# Antibody variants against an excisionase family DNA binding protein

The target was an excisionase family DNA binding protein from Sphingomonadales, possibly a single domain of it, and the binder was an antibody Fv. All structures were computed rather than measured, and every statement about binding is a prediction drawn from a modeled interface.

Target sequence: MKPYSTPEKLPCPAYLPVEPVSVRIPTAVKLTGLSRSTIYNLIRSGDLDTAKVGSVTLIPVDSLRRFVDSRRIKSE

Starting design: VH: QITLKESGPTLVKPTQTLTLTCTFSGFSFSEDGVEVSWIRQPPGKALEWLASIYDNDDKRYNPSLKSRLTVTKDTSKNQVVLTMTNMDPVDTATYYCARAEFNLMSYWGQGTLVTVSS VL: DIQMTQSPSSLSTSVGDRVTITCRASQDISNYVAWYQQKPGKAPKLLIYDANNLQSGVASRFSGSGSGTDFTFTISSLQPEDVATYFCQQTYSDPWTFGQGTKLEIK

Modelled complex:
């Protein structure tokens, strides 16, 4: 498993299930480790993108990755 | 038009359990991202957040009161129910339910005053 | 819990005056502050969110500013209907906490 290639935690990455292009908010909480309140604040501030499909709010996975990557703190 | 209304007893004796119902219209828990919150305000004092419940049945409680609080919902009736155990005179307050949108309480009920005394 | 300390506790001023109310958070909360107006016997009404954004349908004389720990709410020209208590709220983390309020009166 390469620590820098993807946030997913697959035991064997030969062929993966279809990677989601977007996720619902409870899944974003699970994937990022951020609280729902934090996710809501980030959506409202524009730090996370959203897409509406009917009544459903989705967060693009690449938006989650960009946000987490932008907050990385190097230990030097 | 979004409206919420609190109902339940206005007088409760110490040690009793308070049950309040929030009945709302203009939105439903069948919608994605719906949150209803309970907030109280003792006379002349600051607002205090108590609990929230989401469309997917996730719940959040104020940690200082969590052992005394239970929040539930009935999607078909457009209702949220708050239960608070072991009431004490310091719990005398106006209790509000509110529709929260991304952590912001945009729509409030009129509130119901609950007095706790013997 | 994040404490929100509001000042002043009360304020008496004249119609047309500029009103300034401050709120201080016990820790850095970025811009995650909301301001509410509460008239006697009524529920609070949301006026400002994320420190400086005006809620839809709210008069433009209301504004907010600040980030980090220090936040300011301003009424540019006080109107008679603005007599109320004003509260800040942090939305940064659970539990949501509120300032103790500023009671605004007209001389």
């Amino acid at each position: 498993m390469k620590p820098y290639s993807t946030p997913e935690k697959l035991p064997c990455p030969a062929y993966l299930p279809v990677e989601p292009v977007s996720v619902r908010i409870p899944t974003a909480v699970k994937l990022t480790g951020l609280s729902r309140s934090t996710i809501y604040n980030l959506i409202r501030s524009g730090d996370l993108d959203t897409a509406k499909v009917g009544s459903v709010t989705l967060i693009p996975v690449d938006s989650l990755r960009r946000f987490v990557d932008s907050r990385r703190i190097k230990s030097e | 038009q979004i409206t919420l209304k609190e109902s339940g007893p206005t007088l409760v004796k110490p040690t009793q359990t308070l049950t309040l119902t929030c009945t709302f219209s203009g939105f439903s828990f069948s919608e994605d991202g719906v949150e209803v919150s309970w907030i109280r305000q003792p006379p002349g004092k600051a607002l205090e957040w108590l609990a929230s419940i989401y469309d997917n049945d996730d719940k959040r409680y104020n940690p200082s009161l969590k052992s005394r609080l239970t929040v539930t919902k009935d999607t078909s009736k457009n209702q949220v129910v708050l239960t608070m155990t072991n009431m004490d005179p310091v719990d005398t307050a106006t209790y509000y339910c509110a529709r929260a949108e991304f952590n912001l309480m945009s729509y409030w009920g009129q509130g119901t005053l609950v007095t706790v005394s013997s | 819990d994040i404490q929100m300390t509001q000042s002043p506790s009360s304020l008496s001023t004249s119609v047309g005056d500029r009103v300034t109310i401050t709120c201080r958070a016990s820790q850095d909360i970025s811009n995650y502050v909301a301001w509410y107006q509460q008239k006697p016997g009524k529920a609070p009404k949301l006026l400002i969110y994320d420190a400086n954004n005006l809620q839809s349908g709210v008069a433009s004389r209301f504004s907010g500013s600040g980030s980090g720990t220090d936040f300011t709410f301003t009424i540019s020209s006080l109107q008679p209907e603005d007599v109320a208590t004003y509260f800040c709220q942090q939305t940064y983390s659970d539990p949501w906490t509120f300032g103790q309020g500023t009671k605004l009166e007209i001389k």

Residues are numbered sequentially along each chain, not by an antibody convention. In the starting design, the third heavy-chain loop (CDR-H3) lay against a helical surface. Its Phe102 rested on target Tyr40, Ile43 and Arg44, its Asn103 hydrogen-bonded to target Ser37 and Asn41, and its Leu104 leaned on target Arg44. Salt bridges joined heavy-chain Asp58 to target Arg36 and light-chain Asp50 to target Arg44, while heavy-chain Asp32 met a target strand at Val56 and Thr57.

1. Heavy-chain G33F and N103L together decreased predicted affinity relative to the starting design. Gly33 had only grazed target Tyr40, whereas Asn103 had made hydrogen bonds to target Ser37 and Asn41 that a leucine side chain cannot supply. The mutant could not be placed reliably, so lost bonds and added bulk both remained possible causes.

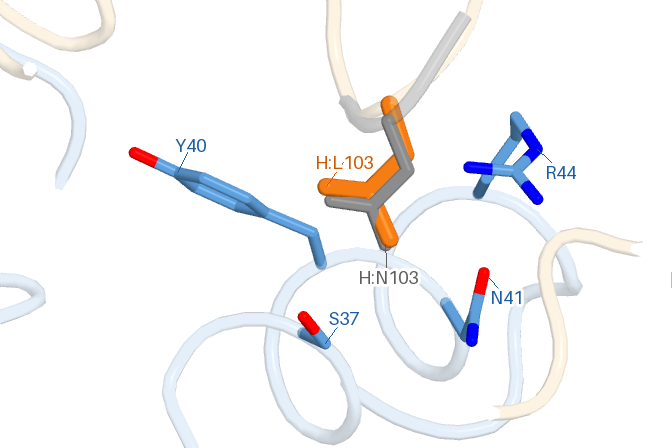
Heavy-chain N103L, with the old side chain in gray, the new one in orange, and target Ser37, Tyr40, Asn41 and Arg44 in blue. Here and below, any dashes link polar atoms that lie close in one sampled model; a bond that most other predictions lack is treated as absent in the text.

2. Pairing heavy-chain D32N with N103L also gave a predicted loss. Asp32 had bonded to the backbone of target Thr57, and asparagine kept its shape without its charge. No dependable model of the complex emerged. Suspicion fell on N103L, shared with the previous mutant, but it was never tested alone.

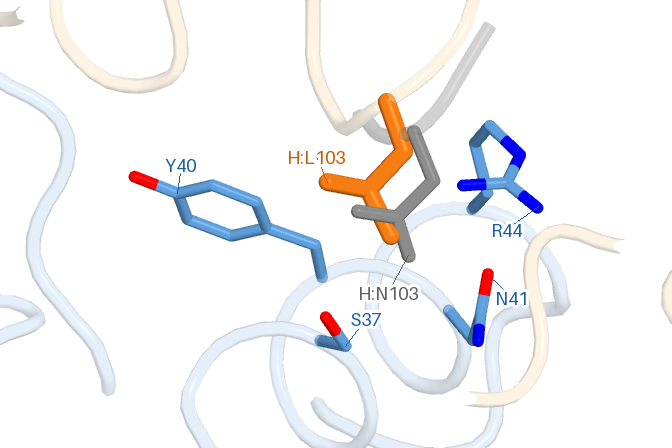
Heavy-chain N103L beside target Ser37, Tyr40, Asn41 and Arg44.

3. Light-chain T91D left predicted affinity about the same. Thr91 had bonded to target Asn41 through its backbone, which may explain why another side chain was tolerated, although the mutant's placement was uncertain. The starting design was retained.

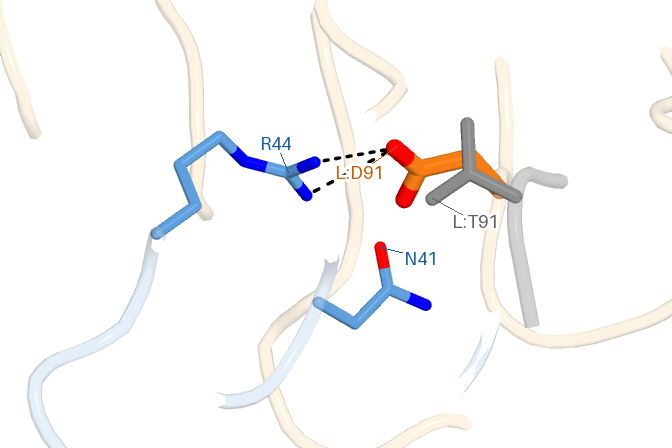
Light-chain T91D near target Asn41 and Arg44.

4. Heavy-chain E101K produced a large predicted gain and became the best design so far. Neither glutamate nor lysine made a lasting contact with the target, so the contacts did not explain the result. The charge reversal may have acted indirectly, perhaps on the conformation of CDR-H3.

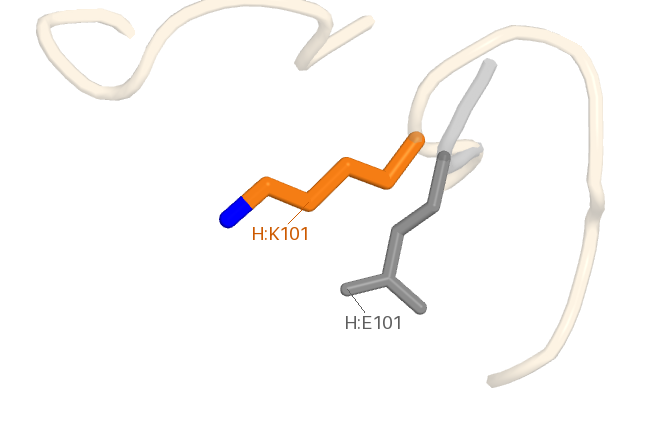
Heavy-chain E101K, with no target residue near enough to be drawn.

5. A mutant combining heavy-chain R60I and F102L with light-chain D50K came out far behind the E101K design in the prediction. Arg60 had brushed target Ser37, Phe102 had covered target Tyr40 and Ile43, and Asp50 had paired with target Arg44. The new geometry was unresolved, but removing an aromatic ring and setting lysine opposite arginine were both plausible costs.

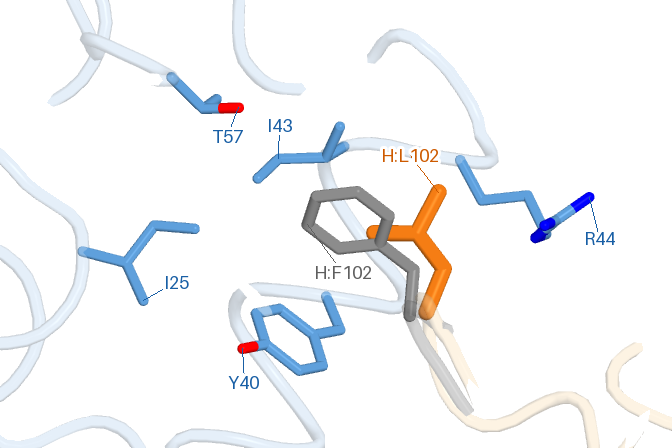
Heavy-chain F102L among target Ile25, Tyr40, Ile43, Arg44 and Thr57.

6. Predicted affinity decreased with light-chain D50G alone. Aspartate had lain against target Arg44 in a salt bridge, while glycine scarcely reached it. Elsewhere, light-chain Thr91 gained a hydrogen bond to target Asn41 and heavy-chain Asn103 lost its packing on target Ser37. The missing charge pair was the simplest explanation.

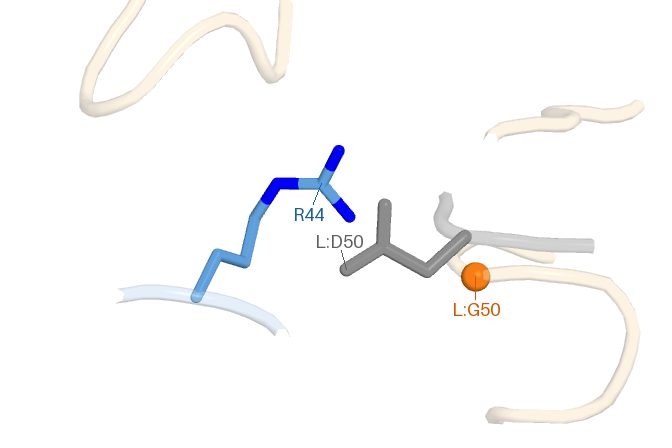
Light-chain D50G opposite target Arg44.

7. Light-chain Y92L made no appreciable difference to the prediction and was not kept. Tyrosine and leucine each only skimmed target Asn41, suggesting that the ring contributed little at this edge of the interface.

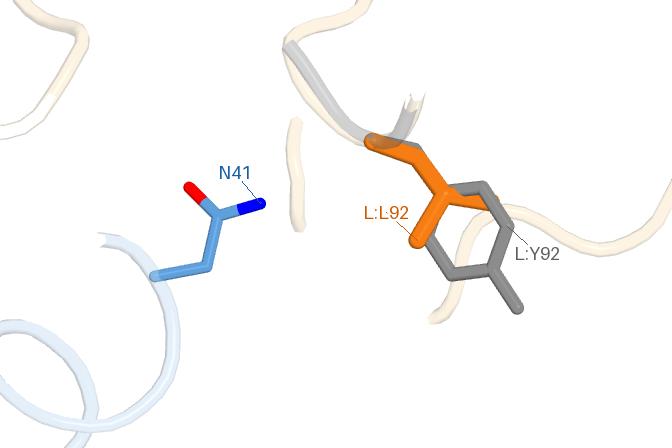
Light-chain Y92L near target Asn41.

8. With heavy-chain F102I, predicted affinity decreased sharply. Isoleucine kept the backbone hydrogen bond to target Arg44 and lay against target Tyr40 and Arg44, but lost target Ile43. New contacts from light-chain Tyr32 to target Asn41 and Ser45 did not compensate. A short, branched side chain apparently could not span the hydrophobic surface that the flat ring had covered.

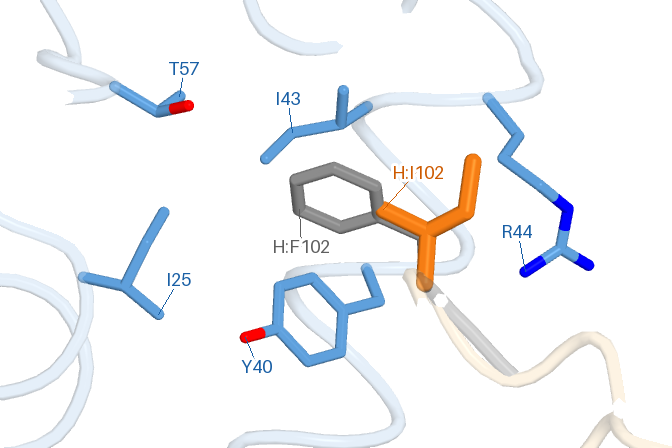
Heavy-chain F102I among target Ile25, Tyr40, Ile43, Arg44 and Thr57.

9. The heavy-chain L104I mutant came out level in the prediction and was set aside. Both isomers rested on target Arg44, and light-chain Tyr32 added a hydrogen bond to the backbone of target Asn41. Either aliphatic shape seemed adequate against the long arginine side chain.

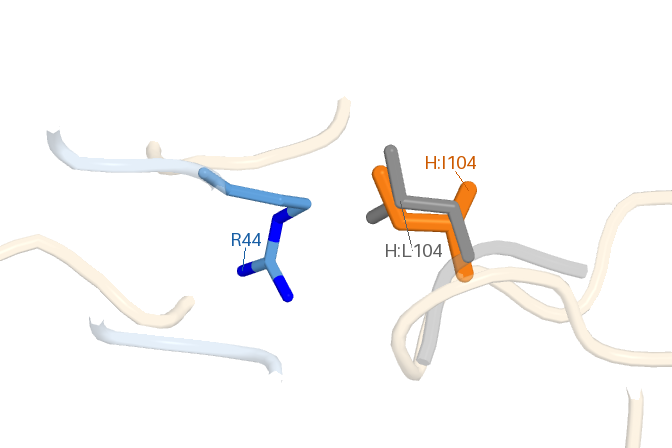
Heavy-chain L104I beside target Arg44.

10. Heavy-chain D58W and L104Q, together with light-chain W96N, brought a large predicted loss. Asp58 had formed a salt bridge with target Arg36, Leu104 had supported target Arg44, and Trp96 had lightly touched target Ser37. Tryptophan cannot replace the charge pair, but with three replacements and no trustworthy structure, the loss could not be apportioned.

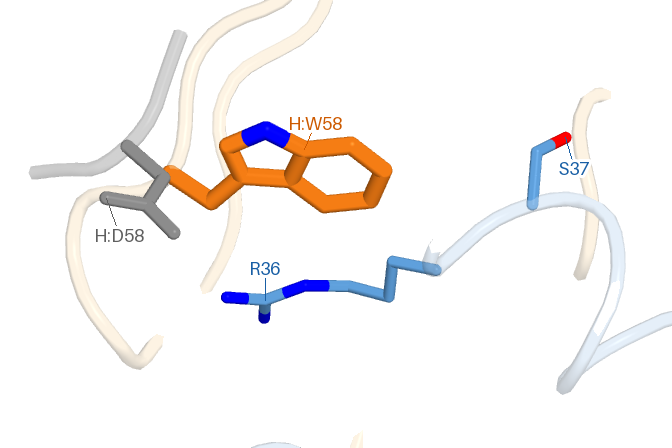
Heavy-chain D58W near target Arg36 and Ser37, with the mutant laid onto the earlier design's pose.

11. Combining heavy-chain F102Y and N103S with light-chain T91S greatly decreased predicted affinity. Tyr102 retained the contacts of phenylalanine, and Ser91 kept the backbone bond to target Asn41. Ser103 still bonded to target Ser37, but lost the bond to target Asn41 and the packing against target Ser37 and Tyr40. Serine was probably too short, although the added tyrosine hydroxyl may also have carried a cost.

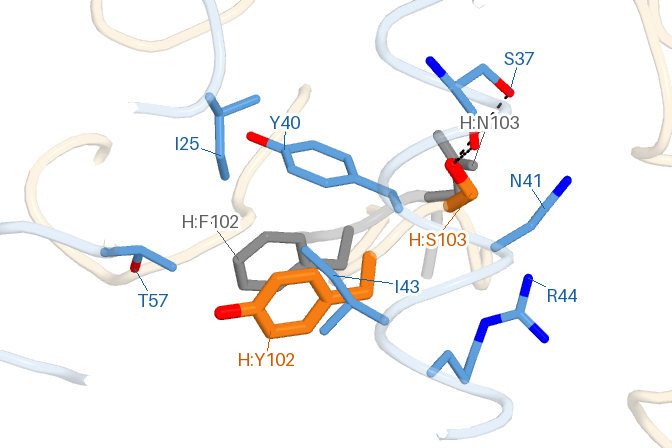
Heavy-chain F102Y and N103S with target residues including Ser37, Tyr40, Asn41, Ile43 and Arg44.

12. A large predicted loss followed heavy-chain D32E and L104N with light-chain Y32R. The original residues had contacted target Thr57, Arg44 and Asn41, respectively. The replacements lengthened an acid, made a hydrophobic contact polar and brought positive charge toward an arginine-bearing surface. Any of these could have mattered, and the mutant's position was uncertain.

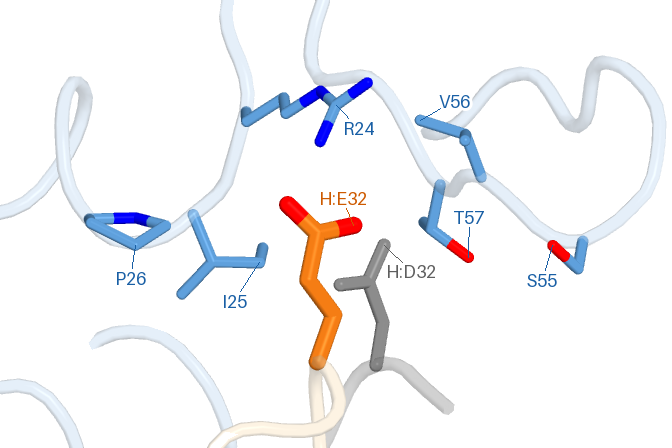
Heavy-chain D32E near target Arg24, Ile25, Pro26, Ser55, Val56 and Thr57.

13. Heavy-chain Y54H with the light-chain framework replacement Y49L increased predicted affinity, and both joined E101K in the best design so far. Tyr54 had rested on target Arg36 and Tyr40, and Tyr49 had grazed target Arg44, yet neither new residue held a steady contact. Instead, heavy-chain Glu31 gained a salt bridge to target Lys52 and packing on target Ser55, whose backbone now bonded to that of heavy-chain Asp32. The gain may have reflected this closer seating of CDR-H1, but neither replacement could be credited separately.

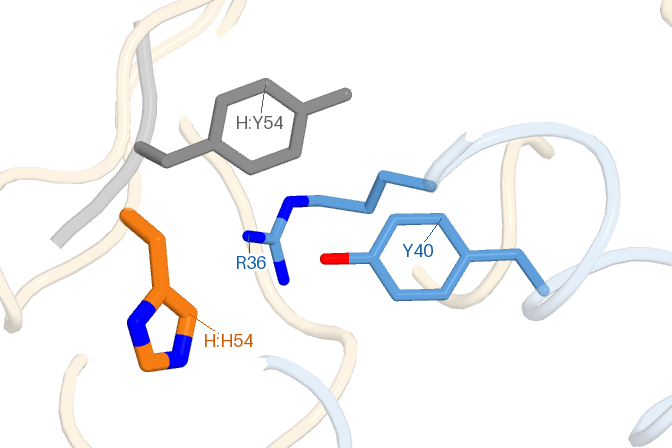
Heavy-chain Y54H beside target Arg36 and Tyr40.

14. Heavy-chain E31Q, G33Q and F102E fell far behind this new best design in the prediction. The replacements neutralized the partner of target Lys52, added bulk near target Ile25 and Tyr40, and put a charge where a ring had covered target Tyr40 and Ile43. The last seemed especially unsuitable, though no reliable complex was available to confirm it.

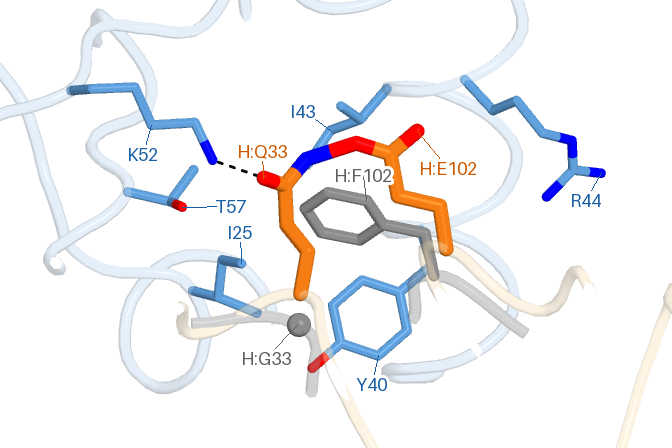
Heavy-chain F102E and G33Q with target residues including Ile25, Tyr40, Ile43 and Lys52.

15. Predicted affinity decreased steeply with heavy-chain D32S and E35L plus light-chain Y32W. Asp32 had by then engaged target Arg24 in a salt bridge and contacted target Ser55, Val56 and Thr57. Glu35 had lain against target Tyr40, and Tyr32 against target Asn41. Serine would forfeit the salt bridge and tryptophan might crowd the helix, but the mutant's contacts could not be established.

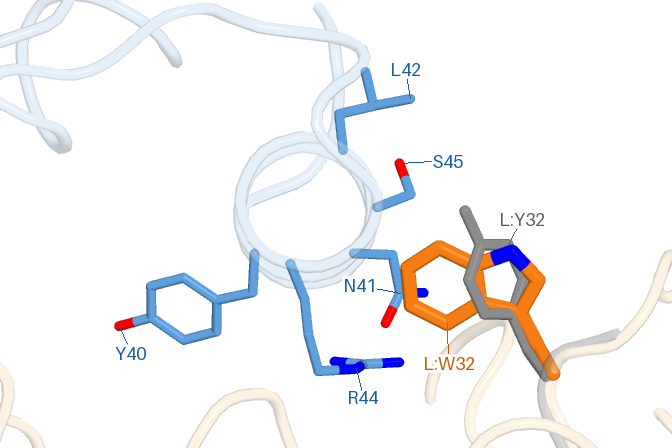
Light-chain Y32W near target Tyr40, Asn41, Leu42, Arg44 and Ser45, with the mutant laid onto the earlier design's pose.

16. Heavy-chain E35V and F102Y gave a large predicted loss. Val35 hardly reached target Tyr40, whereas Tyr102 kept the ring contacts and added a hydrogen bond to target Thr57. Heavy-chain His54 picked up target Arg36, and heavy-chain Glu31 lost its bridge to target Lys52. Looser packing at position 35 and the hydroxyl at position 102 may both have contributed.

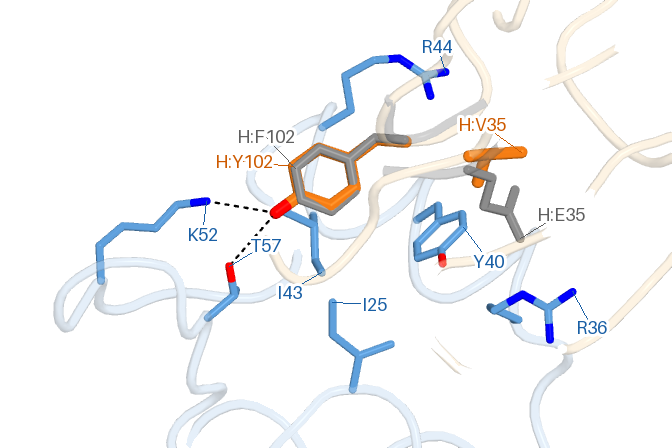
Heavy-chain F102Y and E35V with target residues including Arg36, Tyr40, Ile43 and Thr57.

17. The mutant carrying heavy-chain E35I, H54Y and N56D came out ahead in the prediction and became the best design so far. Ile35 offered target Tyr40 a nonpolar surface, and the restored Tyr54 again lay on target Arg36 and Tyr40. Where Asn56 had merely brushed target Pro26, Asp56 formed a second salt bridge to target Arg36. Heavy-chain Ser30 bonded to target Ser55, and light-chain Leu49 and Thr91 engaged target Arg44, although heavy-chain Glu31 lost its bridge to target Lys52. Better matching of charge and shape was a reasonable explanation for the set as a whole.

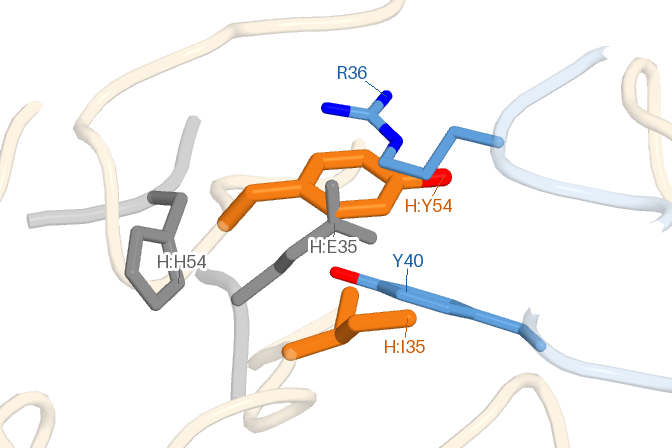
Heavy-chain E35I and H54Y beside target Arg36 and Tyr40.

18. On that background, heavy-chain F102Y alone decreased predicted affinity. Tyrosine preserved the packing on target Ile25, Tyr40 and Ile43 and the backbone bond to target Arg44, and it added a hydrogen bond to target Thr57. The contacts therefore did not account for the loss. Stripping water from the hydroxyl may have cost more than the new bond returned.

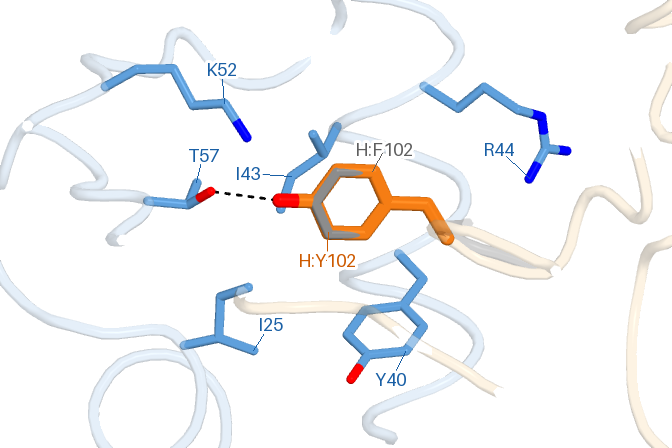
Heavy-chain F102Y among target Ile25, Tyr40, Ile43, Arg44, Lys52 and Thr57.

The best design overall was mutant 17, which came out far ahead of the starting design in the prediction. It carried heavy-chain E35I, N56D and E101K and light-chain Y49L.

Final design: VH: QITLKESGPTLVKPTQTLTLTCTFSGFSFSEDGVIVSWIRQPPGKALEWLASIYDDDDKRYNPSLKSRLTVTKDTSKNQVVLTMTNMDPVDTATYYCARAKFNLMSYWGQGTLVTVSS VL: DIQMTQSPSSLSTSVGDRVTITCRASQDISNYVAWYQQKPGKAPKLLILDANNLQSGVASRFSGSGSGTDFTFTISSLQPEDVATYFCQQTYSDPWTFGQGTKLEIK

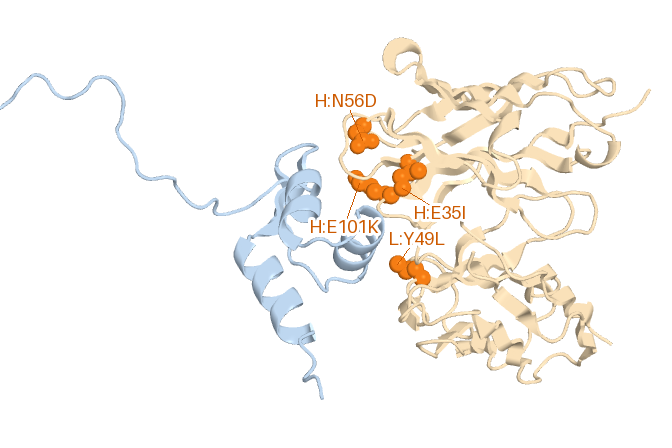
The final complex, with the target in pale blue, the binder in pale orange and the side chains that differ from the start as orange spheres.

The predictions favored an interface centered on heavy-chain Phe102, a nonpolar ring spanning target Ile25, Tyr40 and Ile43. Beside it, heavy-chain Asn103 supplied an amide that reached both target Ser37 and Asn41. Acids met the target's arginines: light-chain Asp50 at Arg44, heavy-chain Asp56 and Asp58 at Arg36, and heavy-chain Asp32 at Arg24, although only Asp50 was tested alone. Heavy-chain Ile35 and Tyr54 packed around target Tyr40, while heavy-chain Leu104 and light-chain Leu49 lay against target Arg44. Lysine was strongly preferred to glutamate at heavy-chain 101, despite ending up near target Lys52.

The predictions tolerated isoleucine at heavy-chain 104, aspartate at light-chain 91 and leucine at light-chain 92. They argued against removing the acid opposite target Arg44 or exchanging heavy-chain Phe102 even for isoleucine or tyrosine, and they disfavored every combination that replaced heavy-chain Asp32 or Asn103.